Engineer: The target is a coil-containing protein from Caudoviricetes: MSKWFATISCGNGMTKWELIEEPDYDSAEKWAREDCIDFASSYGYYQDLDHFGDYDQLYREDSWCDGEEDYMDIAELDYFVVEYDPEEHDGYL

The starting antibody Fv is: VH: QVQLVQSGAEVKKPGSSVKVSCKASGGTIRRHYVSWVRQAPGQGLEWMGGIFPIYGTINYAQKFQGRVTITADESTSTAYMELSSLRSEDTAVYYCARSRRGSIITQEMTVWGQGTMVTVSS VL: QSVLTQPPSVSGAPGQRVTISCTGGNSNIKAINIFHWYQQLPGAAPKLLIYGNRRRASGVPDRFSGSQSGTSASLAITGLQADDEADYYCQSRQLLTGLSFFGGGTQLTVL

Predicted structure:
Amino acid sequence: MSKWFATISCGNGMTKWELIEEPDYDSAEKWAREDCIDFASSYGYYQDLDHFGDYDQLYREDSWCDGEEDYMDIAELDYFVVEYDPEEHDGYL
Amino acid sequence: QVQLVQSGAEVKKPGSSVKVSCKASGGTIRRHYVSWVRQAPGQGLEWMGGIFPIYGTINYAQKFQGRVTITADESTSTAYMELSSLRSEDTAVYYCARSRRGSIITQEMTVWGQGTMVTVSS
Amino acid sequence: QSVLTQPPSVSGAPGQRVTISCTGGNSNIKAINIFHWYQQLPGAAPKLLIYGNRRRASGVPDRFSGSQSGTSASLAITGLQADDEADYYCQSRQLLTGLSFFGGGTQLTVL
């Protein structure tokens, strides 16, 4: 198990930081991607097959923002993951 | 497919200003970070600054602070970069580039304009 | 201007692996740096290869990979092909300042 630092955005300007314990980068990256989707759901993003016809995008209705509909492509979610360094990263946690 | 179409080449005299436009076609700029990068002949890439229109965020490289002004017109999906007090060293190709939608963290340059040659000579 | 150091040139034979380093300077102490990599073919605008340290841009083959350690980053190209002959630039975006810096660029020659 290794420790990883993740920076995660929900696509509406909100950012959070997470400390992750996973065996390797691929596992930590997968965790961060899934958490990015979950974080986005807290701000009104959801998969809508009826709206997009597939699972590739998260949609948000204009009732959640400045009156403009919004979306995020799941393949292009805004996050990154690095090896944890307490001196660099603890200020964000 | 989104394309960034930049204004045409310009020849300028030292001391003047130039304003380069960058229009998104087949897409928008409101929810994207738009960066400005220049490249002098035979030289590397140099980041000048950028703008994230929906958040009102503007960043300028320290080298250009005070000479560069970056703006956006969301209604026309057009970003602008104005460089004042031009010198011969400002002769370069000027690129705009757009991030992925909502890229507030990484602000990578996924789509690039064709470039605008600005020549500064007396 | 930023101090991101890249080797001026690297070379390799077809099928080989090459790496291009991107080393941060003293002014990057304790800042979170996010690295991106760009390929520039002669006469063309740059093209994004790697963003967010290790994520491949759409359409980029998996023989291109990125890595990051502290204030430094590396681009690896395996299965080297003639079409990989280009200039390569690293970019560091500093999260806290919102500033970005390019490395000096690396000319890759395929022998």
């Amino acid at each position: 198990m290794s420790k990883w630092f993740a920076t995660i955005s929900c696509g509406n300007g909100m950012t959070k930081w997470e400390l992750i314990e996973e065996p390797d980068y691929d596992s930590a990256e997968k965790w961060a991607r899934e958490d990015c989707i979950d974080f986005a759901s807290s701000y009104g993003y959801y998969q809508d097959l009826d709206h997009f016809g597939d699972y590739d995008q998260l949609y948000r209705e204009d009732s959640w923002c400045d009156g403009e509909e919004d979306y995020m492509d799941i393949a292009e979610l805004d996050y990154f993951v690095v090896e944890y360094d307490p001196e660099e990263h603890d200020g964000y946690l | 497919q989104v394309q960034l179409v930049q204004s045409g080449a310009e020849v300028k005299k030292p001391g003047s200003s130039v304003k380069v436009s960058c229009k998104a076609s087949g897409g928008t700029i409101r929810r994207h970070y738009v960066s400005w990068v220049r490249q002098a002949p035979g030289q590397g890439l140099e980041w000048m600054g950028g703008i994230f229109p929906i958040y009102g965020t503007i960043n300028y490289a320290q080298k250009f602070q005070g000479r560069v002004t970056i703006t956006a017109d969301e209604s026309t999906s057009t970003a602008y970069m104005e460089l004042s007090s031009l010198r011969s060293e400002d002769t370069a190709v000027y690129y705009c580039a757009r991030s992925r939608r909502g890229s507030i963290i990484t602000q990578e340059m996924t789509v690039w304009g064709q470039g605008t040659m600005v020549t500064v000579s007396s | 201007q930023s101090v991101l150091t890249q080797p001026p040139s690297v070379s390799g034979a077809p099928g080989q692996r090459v790496t291009i380093s991107c080393t941060g300077g003293n002014s990057n102490i304790k800042a979170i740096n996010i690295f991106h990599w760009y390929q520039q073919l002669p006469g063309a605008a740059p093209k994004l290869l790697i963003y967010g340290n290790r994520r491949r841009a759409s359409g980029v083959p998996d023989r291109f990979s990125g890595s990051q350690s502290g204030t430094s980053a590396s681009l690896a190209i395996t299965g080297l092909q003639a079409d990989d002959e280009a200039d390569y630039y690293c970019q560091s975006r500093q999260l806290l300042t919102g500033l970005s810096f390019f490395g000096g660029g690396t000319q890759l020659t395929v022998l």

Where do they meet?

Analyst: CDR-H3 lies along the target's Asp78 strand, CDR-H1 faces an acidic loop, and the light chain reaches Phe80 and nearby helices. Numbering is sequential along each chain; H: and L: mark heavy and light residues, and target residues have no prefix. All structures and binding outcomes here are computed, not measured.

Engineer: H:Arg100 touches Glu76, hydrogen-bonds to the Leu77 backbone and salt-bridges to Asp78. What does H:R100K do?

Analyst: Predicted binding is unchanged. Lysine loses the hydrogen bond but keeps the salt bridge, so either positive side chain seems adequate. The starting design remains the baseline.

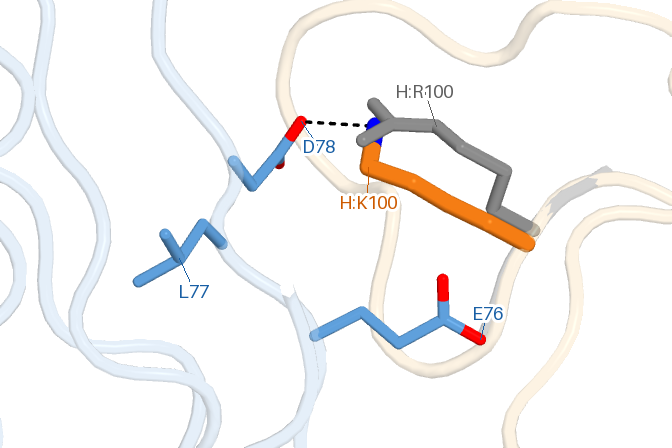
H:R100K near Glu76, Leu77 and Asp78, with the old side chain gray, the new one orange and target residues blue. Here and below, any dashes link polar atoms that lie close in one sampled model; the description keeps to bonds found in a majority of the models.

Engineer: And L:G52P, where the CDR-L2 glycine only grazes Phe80?

Analyst: It is predicted to be neutral and is not kept. Proline rests against Phe80, apparently adding little.

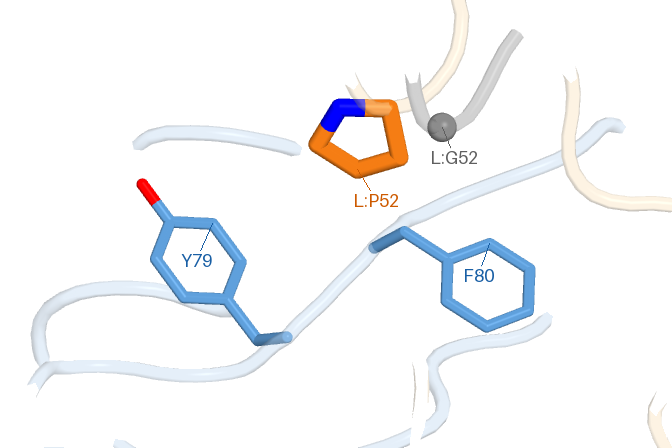
L:G52P beside Tyr79 and Phe80.

Engineer: In CDR-H2, H:Tyr55 lies against Asn12 and Gly13 and hydrogen-bonds to the Gly13 backbone. What about H:Y55L?

Analyst: Predicted affinity decreases, so it is dropped. The variant has no reliable pose to interpret, though leucine lacks both the flat ring and the hydroxyl.

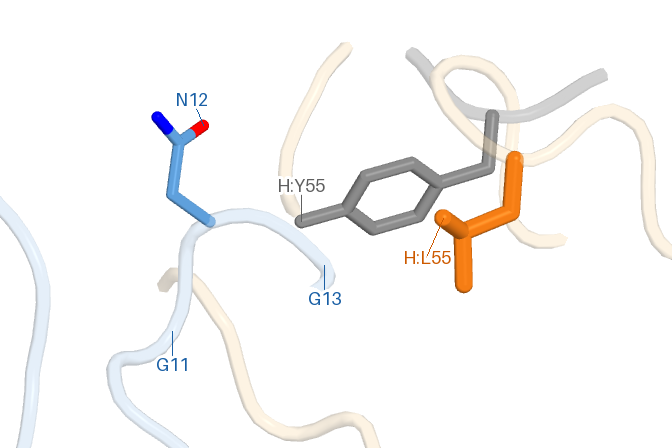
H:Y55L near Gly11, Asn12 and Gly13.

Engineer: H:Y55K+L:R54K replaces that tyrosine along with a CDR-L2 arginine resting on Tyr25. How does it fare?

Analyst: This variant is predicted to be deleterious and is discarded. Its placement is also uncertain. Losing the tyrosine could explain both results, but the light-chain mutation may contribute.

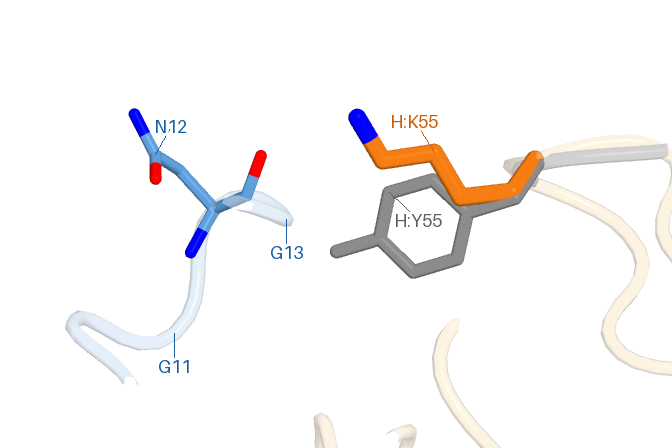
H:Y55K near Gly11, Asn12 and Gly13, with the variant superposed on the baseline pose.

Engineer: H:Gly102 in CDR-H3 hardly reaches Asp78. What happens with H:G102K?

Analyst: Predicted binding is much stronger, making this the baseline. Lysine lies against Gly11, Tyr45 and Met72, hydrogen-bonds to Tyr45 and the Gly11 backbone, and salt-bridges to Asp70. It probably fills space that glycine leaves empty while bringing a positive charge to an acidic surface.

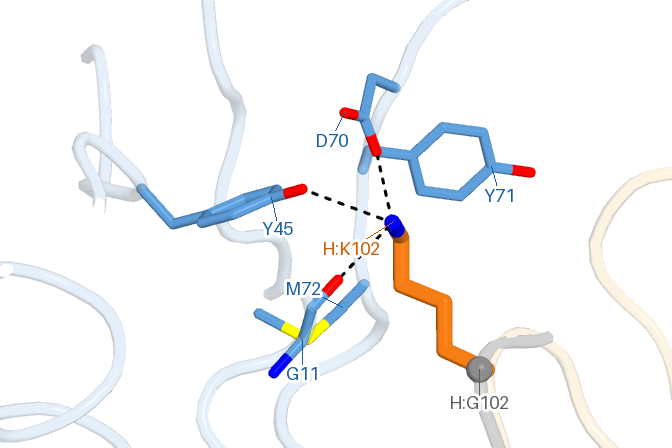
H:G102K among Gly11, Tyr45, Asp70, Tyr71 and Met72.

Engineer: H:Ile105 contacts Thr7, Ile8, Ser9, Thr15, Asp78 and Phe80. What of H:I105V?

Analyst: The modelled interface deteriorates, so isoleucine stays. Valine preserves the backbone hydrogen bond to Asp78 but loses Ile8, Ser9 and Thr15, suggesting it is too short to span these strands.

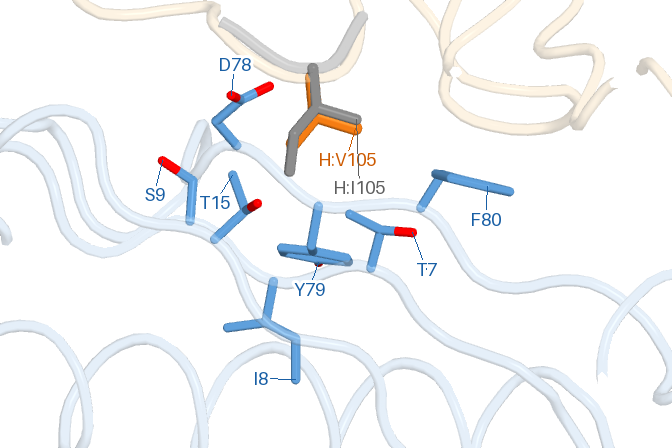
H:I105V with Thr7, Ile8, Ser9, Thr15, Asp78 and Phe80.

Engineer: In CDR-L1, L:Ala31 just brushes Tyr92. Does L:A31V matter?

Analyst: Predicted affinity holds level, and the baseline stands. Valine finds no lasting contact, so its extra bulk seems unused.

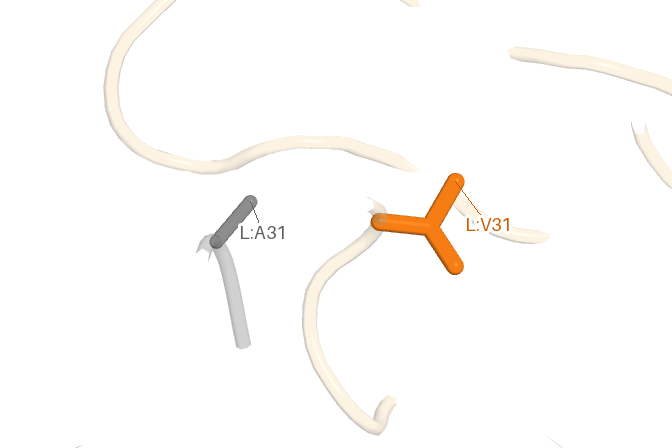
L:A31V with the old binder superposed on the new pose and no target residue close enough to draw.

Engineer: And L:N33S, where asparagine skims Glu88?

Analyst: It is predicted to be neutral and is set aside. Serine does not consistently reach the target, so this position looks peripheral.

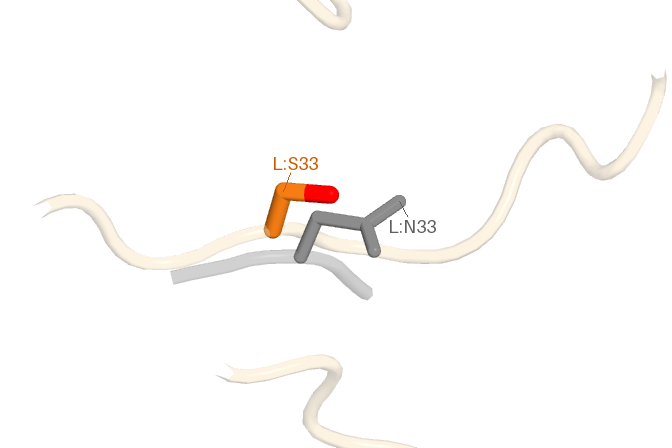
L:N33S, with no target residue near enough to show.

Engineer: H:Ile104 touches Ser9, Gly13 and Thr15, while H:Thr106 hydrogen-bonds to Asp78 through backbone and side chain. What does H:I104S+H:T106Y give?

Analyst: Predicted binding is sharply reduced, and neither mutation is kept. Serine retains only the position's backbone bond to Asp78. Tyrosine lies against Asp78 and Tyr79 and bonds to the latter's backbone, but gives up threonine's hydrogen bonds. Either the lost packing or the lost bonds could be responsible.

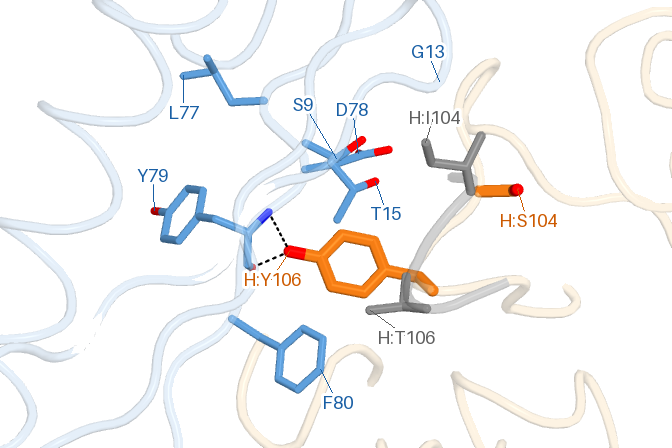
H:I104S+H:T106Y with Ser9, Gly13, Thr15, Asp78 and Tyr79.

Engineer: What about L:R54P, replacing the arginine on Tyr25?

Analyst: The modelled interface improves, and this becomes the baseline. Proline also sits on Tyr25, while contacts elsewhere come and go, so they offer no clear explanation. Stiffening of CDR-L2 is one possibility.

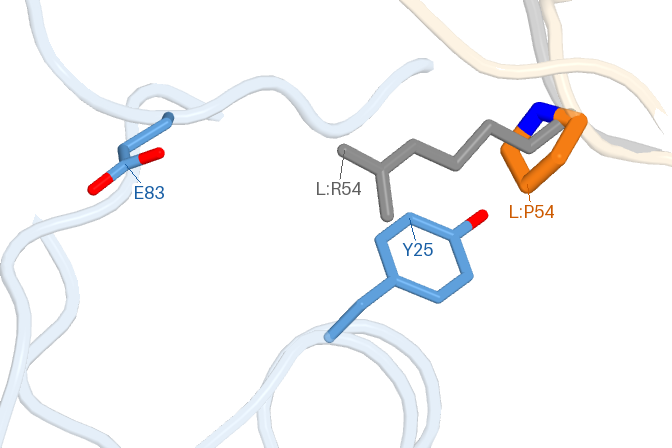
L:R54P near Tyr25 and Glu83.

Engineer: H:Arg100 now engages Glu76 and Asp78, and L:Arg55 rests on Tyr79, bonding to its backbone and that of Leu77. How does H:R100K+L:R55K compare?

Analyst: Predicted affinity increases, so both are carried forward. H:Lys100 keeps the Asp78 salt bridge and bonds to the Leu77 backbone. L:Lys55 salt-bridges to Glu29 and hydrogen-bonds to Tyr79. That new charge pair may help, but although H:R100K is predicted to be neutral on the starting design, neither mutation is isolated on this baseline.

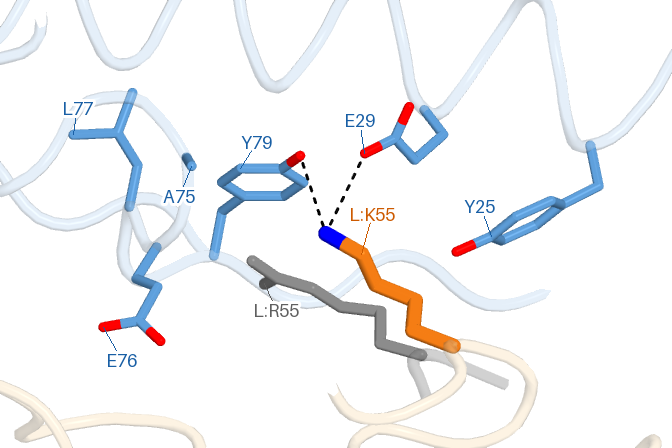
L:R55K with Tyr25, Glu29, Leu77 and Tyr79.

Engineer: L:Asn53 has no persistent target contact. What does L:N53D do?

Analyst: Predicted binding is essentially unchanged, leaving the baseline in place. Aspartate only grazes Phe80 and Val81, probably too loosely to matter.

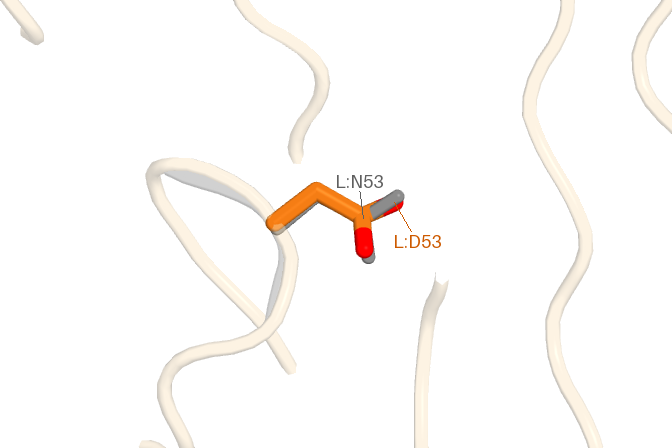
L:N53D, with no target residue within drawing distance.

Engineer: H:K102G+L:R93Y replaces the lysine contacting Gly11, Tyr45, Asp70, Tyr71 and Met72, plus a CDR-L3 arginine with no regular target contact. What follows?

Analyst: Predicted binding is far weaker, and the pair is rejected. Glycine merely brushes Ser9 and Asp78, and tyrosine makes no stable contact. Given the effect of H:G102K alone, losing the lysine is the likely cause, though L:R93Y may play a part.

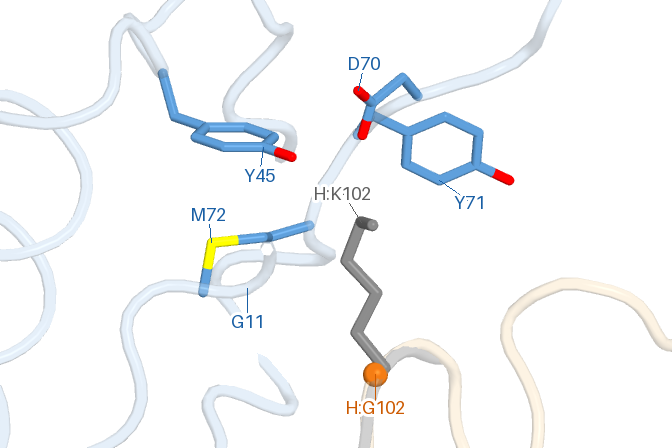
H:K102G with Gly11, Tyr45, Asp70, Tyr71 and Met72.

Engineer: H:Ser103 hydrogen-bonds to Asp78. What about H:S103T?

Analyst: It is predicted to be strongly deleterious, so serine stays. Threonine touches Asp78 without the hydrogen bond, and H:Lys100 loses its salt bridge there. The added methyl may crowd this polar cluster.

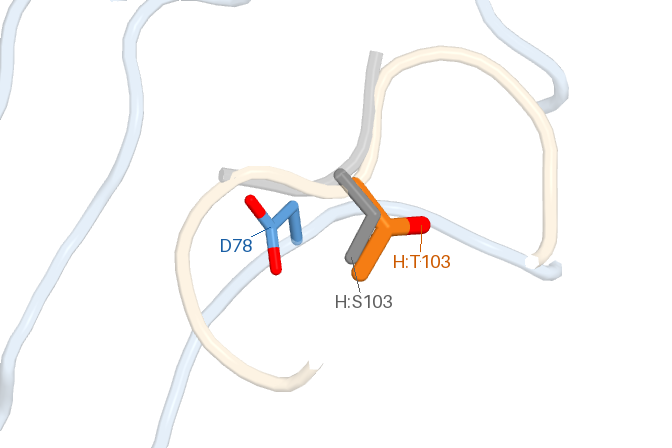
H:S103T beside Asp78.

Engineer: H:I105L+L:G52K changes the isoleucine on Thr7, Ile8, Ser9, Thr15 and Asp78, and the glycine grazing Phe80. What is the result?

Analyst: Predicted affinity decreases steeply, and the baseline holds. Leucine loses Thr15, while lysine lies on Phe80 and bonds to the Leu77 and Tyr79 backbones. H:Lys100 loses its own bond to Leu77. Leucine may fit poorly, or the new lysine may disturb CDR-H3; this variant cannot separate the two.

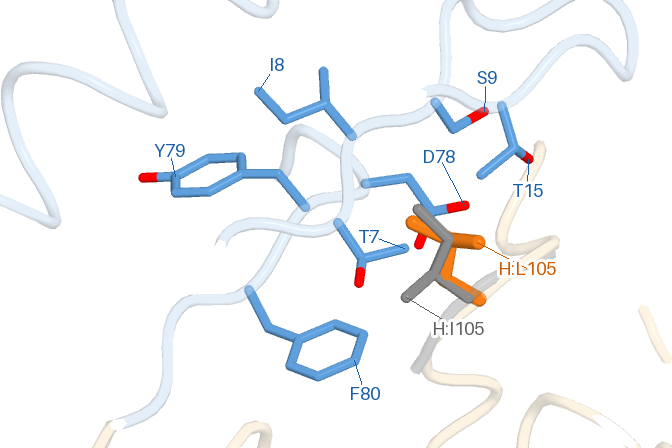
H:I105L with Thr7, Ile8, Ser9, Thr15 and Asp78.

Engineer: L:Ile34 in CDR-L1 sits against Phe80. And L:I34Y?

Analyst: The modelled interface deteriorates greatly, so isoleucine is retained. Tyrosine still touches Phe80 and adds a hydrogen bond to Thr7, while L:Leu95 loses contact with Thr7. The larger ring may crowd the site, but the contacts hardly explain so large a drop.

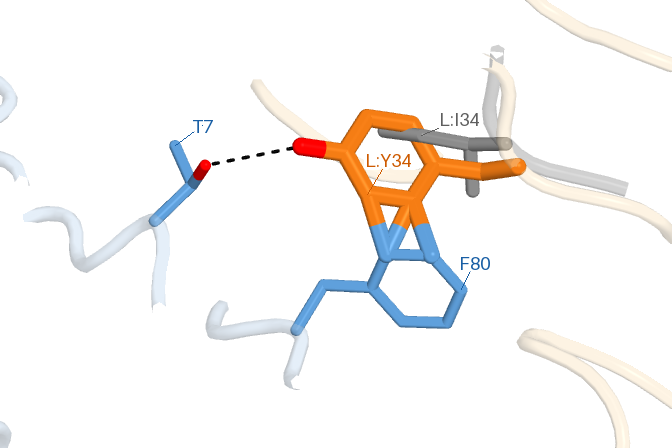
L:I34Y with Thr7 and Phe80.

Engineer: Which design is best overall?

Analyst: The one carrying H:R100K+H:G102K+L:R54P+L:R55K, with a confidently modelled interface and much stronger predicted binding than the start: VH: QVQLVQSGAEVKKPGSSVKVSCKASGGTIRRHYVSWVRQAPGQGLEWMGGIFPIYGTINYAQKFQGRVTITADESTSTAYMELSSLRSEDTAVYYCARSKRKSIITQEMTVWGQGTMVTVSS VL: QSVLTQPPSVSGAPGQRVTISCTGGNSNIKAINIFHWYQQLPGAAPKLLIYGNPKRASGVPDRFSGSQSGTSASLAITGLQADDEADYYCQSRQLLTGLSFFGGGTQLTVL

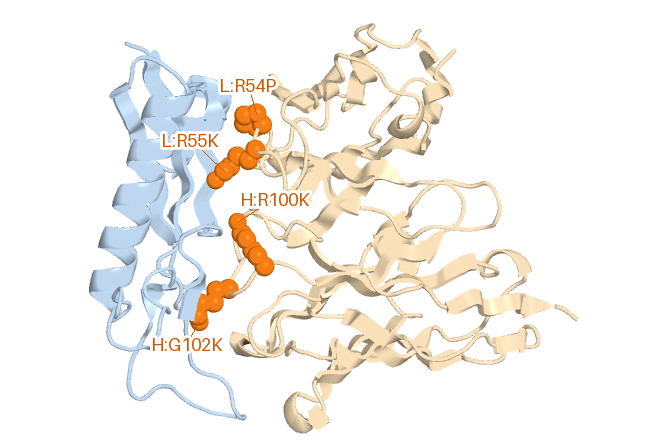
The final complex, with the target pale blue, the binder pale orange and side chains that differ from the start as orange spheres.

Engineer: So what does this target want from a binder?

Analyst: The predictions favor a CDR-H3 whose backbone bonds to Asp78 from H:Ile104, H:Ile105 and H:Thr106. Around it they favor a positive side chain at H:100, a small serine at H:103, isoleucine at H:105 reaching across the strands, and especially lysine at H:102 extending to Tyr45 and Asp70. Further out, they favor H:Tyr55 against the Gly13 loop, L:Ile34 on Phe80 and L:Pro54 on Tyr25, with L:Lys55 near Glu29 as a less certain contributor.

They argue against shortening H:Ile105, enlarging H:Ser103 or L:Ile34, replacing H:Tyr55, or altering H:Ile104 and H:Thr106 together. The mutations at L:31, L:33 and L:53 make little predicted difference, and a new hydrogen bond alone is no assurance of a better modelled interface.